# Antibody Fv edits against a VOC family protein

The target was a VOC family protein from Actinomycetes: MVVVEQSPDLSADHHDRRRPGLNHLAFHVADRAALDSLTAEAPAHGWRLLHPDRHPHAGGEGHVAAYLEDEAGYEVELVAASTPRP

The starting Fv, numbered sequentially along each chain, was: VH: EVQLVQSGAEVKKPGESLKISCKASGYTFTDNNIGWVRQMPGKGLEWMGIILLKLSRTRYSPSFQGQVTISADKSISTAYLQWSSLKASDTAMYYCARVNKANFAEDYWGQGTLVTVSS VL: DIQMTQSPSSLSASVGDRVTITCQASQDVEIFVNWYQQKPGKAPKLLIYDASKLQTGVPSRFSGSGSGTDFTLTISSLQPEDIATYYCQQDSVKKPRTFGQGTKVEIK

In silico complex, binder last:
């Protein structure tokens, strides 16, 4: 399951808000291996990988993340937490 | 084997109500979703809407919002398409289809239910 | 809504011919386009999802390509059983799904 925390008001990033205008839920995952494992598992739970041509850098060159959407149109970002801050 | 079996053909008059069914088997019903597609005689496919079974939510094409009701009974693995007052322009073939949760495509289809509305 | 426009509306080809059908989206849909085959009197059947991925059990003569707004379904060697109408569909969940108007394929 792709969740660190679940609540009705999950538009806020519970760990880090580095991206102004964030309009989706974002979660930090332990490292790149955790990101890859969760991303591979996500379709079995109804989450589709967005921007597959730019994955895992759809959010920018120094940003390692997966962007997932479900059938309702909600978007979730998984961010590899092992990446140092600049 | 995944199967979607729809209820039989209907002949109705304008103003009558109708509820047609789509019974799914061969998979866990709530693990995927059910969509409805209209095909008017001699015409192409029109997406009507989807029921998101785990969320118990529906989404409709704007052309069909307020015109039909999509619902389901999870206890018997059955989805429904319903009109409160049929019009002659509702004459069409109606398909249900399973929407695959992993790729979002309509991967299995019912055989269709022909609805004829005439005075 | 996202409009899907197919070309041509119909075509006739000989057995063994390469057949190409195109589909243009009115907005960027990334790779989220499916292709369906509907034989006369039958329900539609999924051929291709995610623009290029072949559904299980579909013959390898069918292929799909494209991204963004321009998509192509190709039948590398047309067979008699491929007489059907073919539909593209975008399934971007941010907008209601929409089908193209269909392309009728016949054998001449």

All structures and outcomes here are model predictions, and none has been checked by experiment.

## VH V99S

VH Val99, in CDR-H3, had no steady contact with the target. The serine mutant ranked far higher and became the parent sequence. Its hydroxyl hydrogen-bonded to target Glu71, probably helping to satisfy a carboxylate to which valine offered no polar partner.

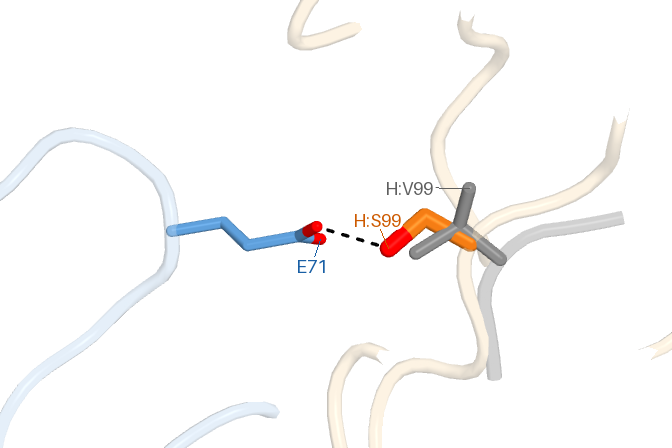
VH V99S beside target Glu71, with the old side chain gray, the new one orange and the target blue. Only one of the repeated predictions is pictured each time, with dashes for its possible hydrogen bonds; some don't hold up in repeat predictions, and the text doesn't count them.

## VH F104I and VL E30R

VH Phe104, in CDR-H3, lay against target Gly46, Arg48, Glu69, Asp70 and Glu71. VL Glu30, in CDR-L1, hydrogen-bonded to target His51 and sat near the like-charged Asp53. The double mutant scored far below the parent sequence and was dropped. It had no reliable docking pose, so the loss could not be traced to either edit.

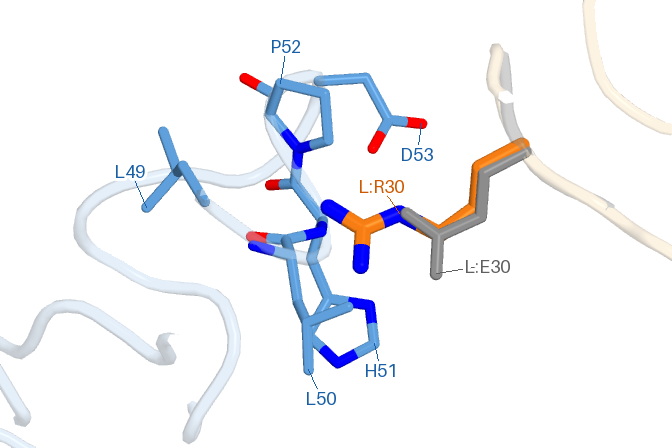
VL E30R overlaid on the parent sequence's pose, with target Leu49 through Asp53.

## VL D91N and S92Q

In CDR-L3, VL Asp91 held target Arg48 through a salt bridge and a backbone hydrogen bond, while VL Ser92 only grazed it. Together the edits were predicted to be helpful, and both were carried forward. VL Asn91 kept the backbone bond and replaced the salt bridge with a neutral hydrogen bond; VL Gln92 remained peripheral. Shedding a negative charge may have suited this acidic site, but neither edit was tested alone.

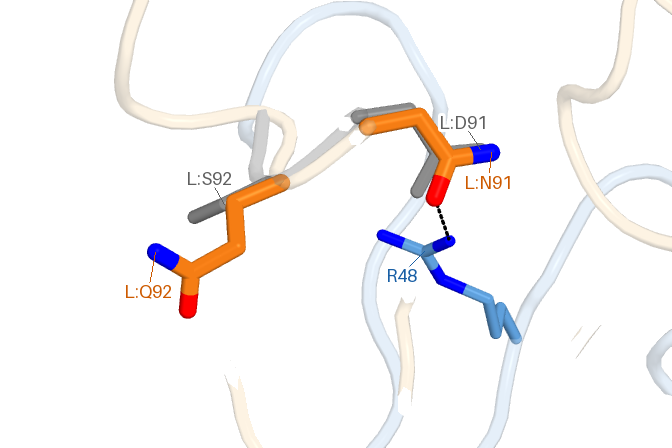
VL D91N and S92Q with target Arg48.

## VH E106M

VH Glu106, in CDR-H3, made no lasting target contact. The mutant ranked higher and became the parent sequence. Methionine made no steady contact either, but other residues shifted: VL Arg97 settled against target Glu71, VL Lys94 met Gly73, and VH Arg59 moved its hydrogen bond from the backbone of Glu71 to that of Ala72. VL Asn91 lost its side-chain bond to target Arg48. The benefit was presumably indirect, through loop shape or reduced negative charge.

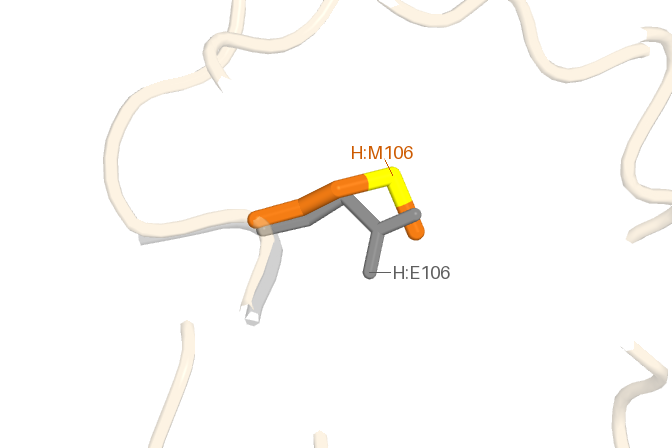
VH E106M, with no target residue near enough to be drawn.

## VH L55Y

VH Leu55, in CDR-H2, brushed target Ala72 and Tyr74. Tyrosine was predicted to be harmless but no improvement, and was not kept. It rested against both residues and hydrogen-bonded to target Asp70, suggesting that extra contact here counted for little.

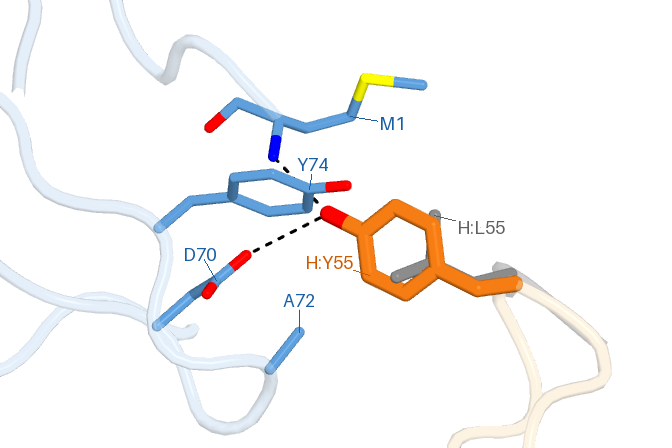
VH L55Y with target Met1, Asp70, Ala72 and Tyr74.

## VH S99V and VL K94R

VH Ser99 hydrogen-bonded to target Glu71, and VL Lys94, in CDR-L3, formed salt bridges with target Glu69 and Glu75. The mutant ranked lower, so the parent sequence stood. Valine hardly reached Glu71, which also lost its hydrogen bond from VH Asn33. Arginine kept the Glu75 bridge and bonded to the target Gly73 backbone, but gave up Glu69. Undoing the earlier serine gain was a likely cause, though arginine may have contributed.

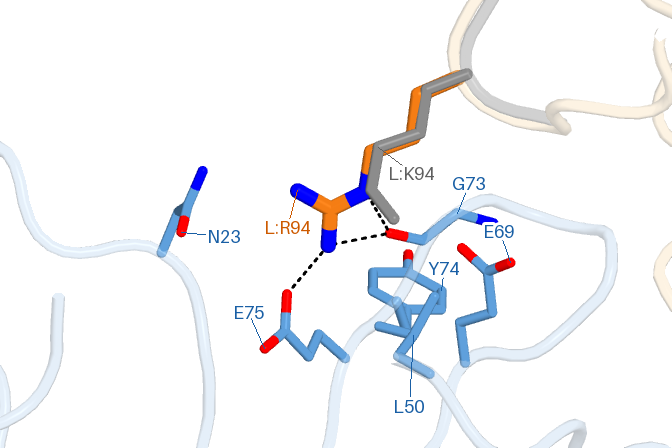
VL K94R with target Asn23, Leu50, Glu69, Gly73, Tyr74 and Glu75.

## VH F104G and VL K94R

These edits replaced the VH Phe104 ring, lying between target Arg48 and the Glu69–Glu71 stretch, and the VL lysine that bridged target Glu69 and Glu75. The pair was predicted to be very harmful and was discarded. No trustworthy pose emerged. Glycine would plausibly leave a cavity, but the two effects were not separated.

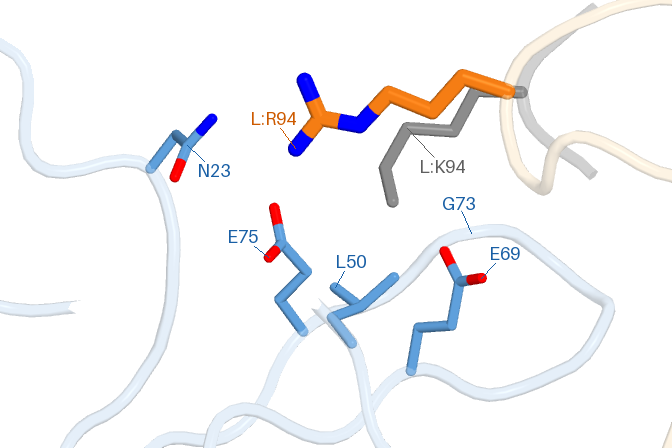
VL K94R overlaid on the parent sequence's pose, with target Asn23, Leu50, Glu69, Gly73 and Glu75.

## VH F104E

Here only VH Phe104 changed, the residue that covered target Gly46, Arg48 and Glu69 through Glu71. Glutamate scored far below the parent sequence and was rejected. The complex had no dependable pose, probably because the edit both removed the ring and put a negative charge beside the target's acidic stretch.

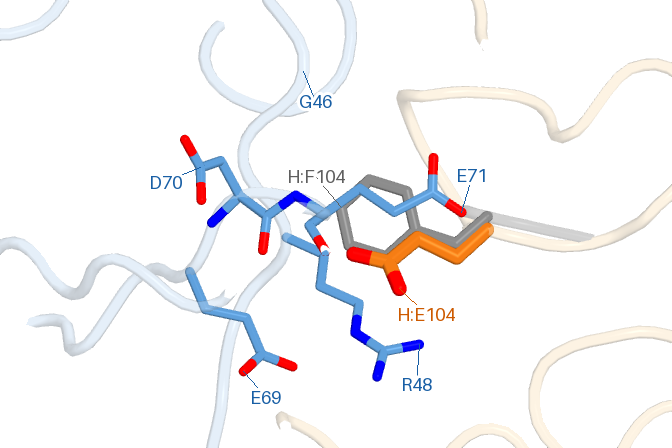
VH F104E overlaid on the parent sequence's pose, with target Gly46, Arg48, Glu69, Asp70 and Glu71.

## VL V93Y

VL Val93, in CDR-L3, nestled against target Glu69 and Glu71. The tyrosine mutant ranked far lower and was dropped. The ring reached target Leu50 and hydrogen-bonded to the Gly73 backbone, but VL Lys94 lost both salt bridges and VL Arg97 no longer lay against target Glu71. The added bulk apparently displaced more valuable contacts than it made.

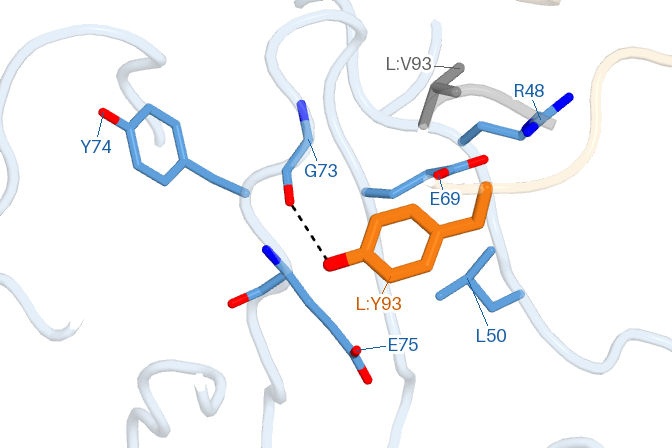
VL V93Y with the old binder overlaid on the new pose, near target Arg48, Leu50, Glu69, Gly73, Tyr74 and Glu75.

## VH A102M

VH Ala102, in CDR-H3, touched target Pro43 in a helix. Methionine ranked about level with the parent sequence, and alanine stayed. The longer side chain found only the same proline, so its extra length probably went unused.

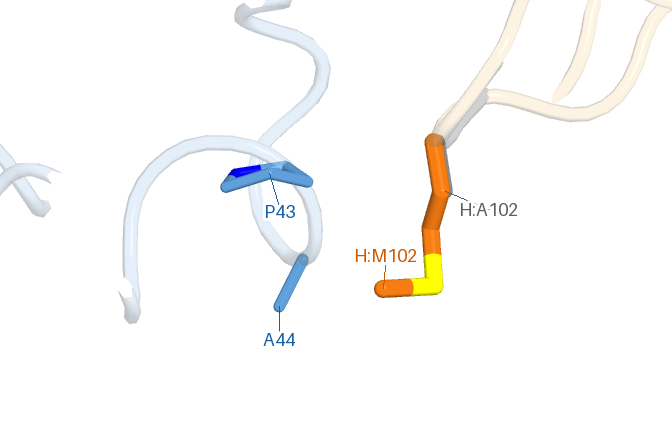
VH A102M with target Pro43 and Ala44.

## VL R97K

VL Arg97, in CDR-L3, lay against target Glu71 and formed a salt bridge with it. The edit was predicted to be neutral and was not adopted. Lysine kept the bridge, although VL Val93 and VL Lys94 lost their contacts with target Glu69. Either positive side chain seemed adequate.

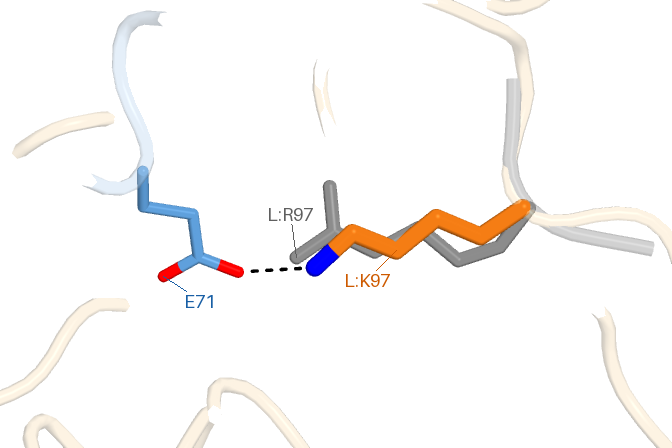
VL R97K with target Glu71.

## VH F104L

The ring of VH Phe104 spanned target Gly46, Arg48 and Glu69 through Glu71. With leucine in its place, the mutant scored below the parent sequence and was set aside. Leucine still touched Arg48 and Glu71 but missed the rest, leaving VH Lys101 to pick up target Gly46. Hydrophobicity alone apparently could not replace a broad, flat ring.

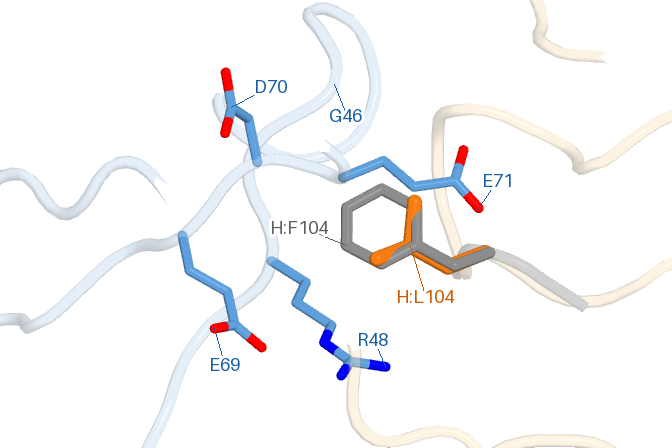
VH F104L with target Gly46, Arg48, Glu69, Asp70 and Glu71.

## VH L55M

VH Leu55 made only glancing contact with target Ala72 and Tyr74. Methionine left the ranking essentially unchanged, so leucine remained. Like tyrosine, it made fuller contact with both residues, again suggesting a tolerant position.

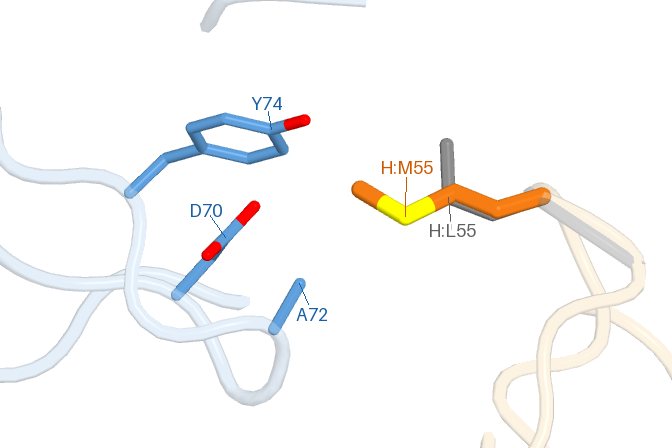
VH L55M with target Asp70, Ala72 and Tyr74.

## VH F104I

Isoleucine was now tried alone at VH Phe104, whose ring contacted target Gly46, Arg48 and Glu69 through Glu71. This mutant ranked far lower and was discarded. Like leucine, isoleucine reached only Arg48 and Glu71, and VH Lys101 traded its packing against target Ala44 for Gly46. Branching near the backbone may have made the fit poorer still. This edit could by itself account for the earlier drop with VL E30R, leaving that edit's effect unknown.

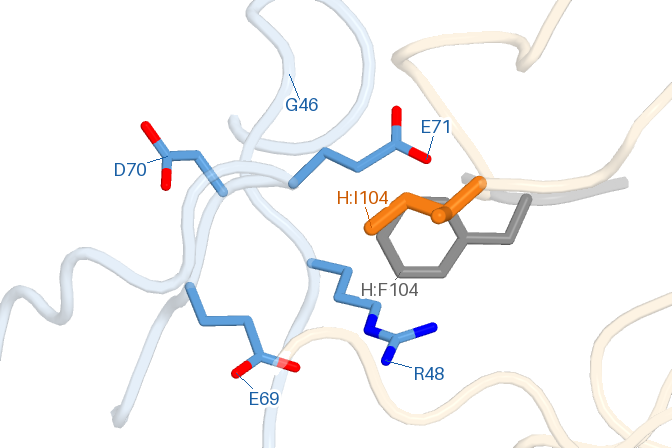
VH F104I with target Gly46, Arg48, Glu69, Asp70 and Glu71.

## VH S99D

VH Ser99 donated a hydrogen bond to target Glu71. Aspartate was predicted to be strongly harmful, and serine was retained. The new residue made no steady target contact. VH Lys101 formed a salt bridge with Glu71 and lost its bond to the target Ala44 backbone, while VH Ile50 and VH Leu52 lost contact with target Glu71 and Ala72, respectively. Repulsion between the carboxylates probably drove this rearrangement.

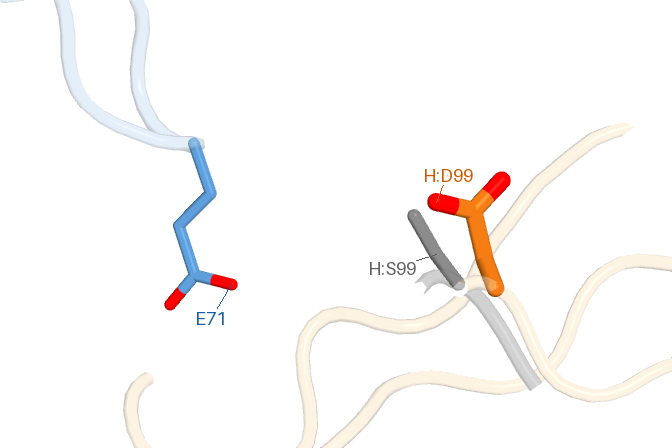
VH S99D with target Glu71.

## VL N91S

VL Asn91 hydrogen-bonded to target Arg48 through its own backbone. Serine scored about the same and was not carried forward. It preserved that bond and added one from its side chain. The backbone bond, shared by aspartate, asparagine and serine, may have mattered more than side-chain bonding.

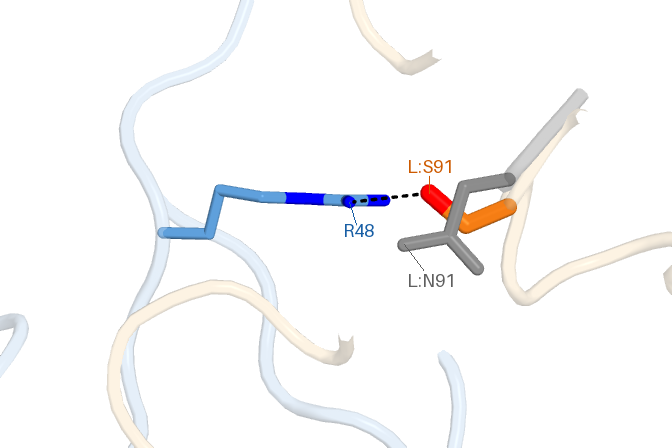
VL N91S with target Arg48.

## The best design and what the target wants

The best design carried VH V99S, VH E106M, VL D91N and VL S92Q. It ranked far above the start and had a confidently predicted interface.

Its sequence was: VH: EVQLVQSGAEVKKPGESLKISCKASGYTFTDNNIGWVRQMPGKGLEWMGIILLKLSRTRYSPSFQGQVTISADKSISTAYLQWSSLKASDTAMYYCARSNKANFAMDYWGQGTLVTVSS VL: DIQMTQSPSSLSASVGDRVTITCQASQDVEIFVNWYQQKPGKAPKLLIYDASKLQTGVPSRFSGSGSGTDFTLTISSLQPEDIATYYCQQNQVKKPRTFGQGTKVEIK

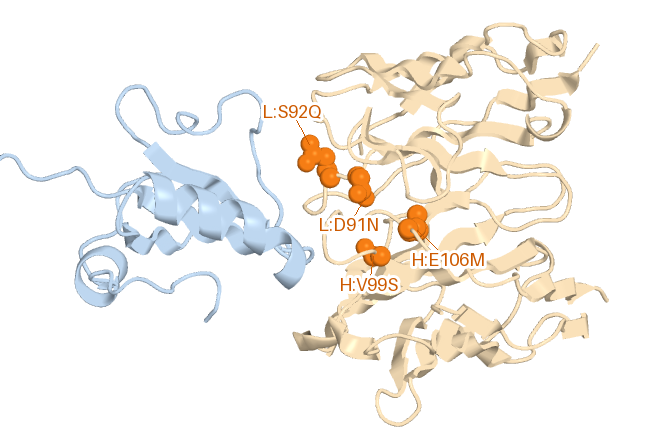
The final complex, with the target pale blue, the binder pale orange and the side chains that differ from the start as orange spheres.

The predictions favored surrounding target Glu71 with hydrogen-bond donors and positive charge: VH Asn33, a small hydroxyl at VH 99, and arginine or lysine at VL 97. They strongly favored the aromatic ring of VH Phe104 between target Arg48 and the acidic stretch. A compact VL Val93 appeared to let VL Lys94 reach target Glu69 and Glu75. Neutral polar residues suited VL 91, whose backbone held target Arg48, and methionine was preferred to glutamate at VH 106.

The predictions argued against acidic residues at VH 99 or 104, aliphatic substitutes for VH Phe104, and a bulky ring at VL 93. The larger side chains tried at VH 55 and 102 were tolerated but brought no predicted gain in binding.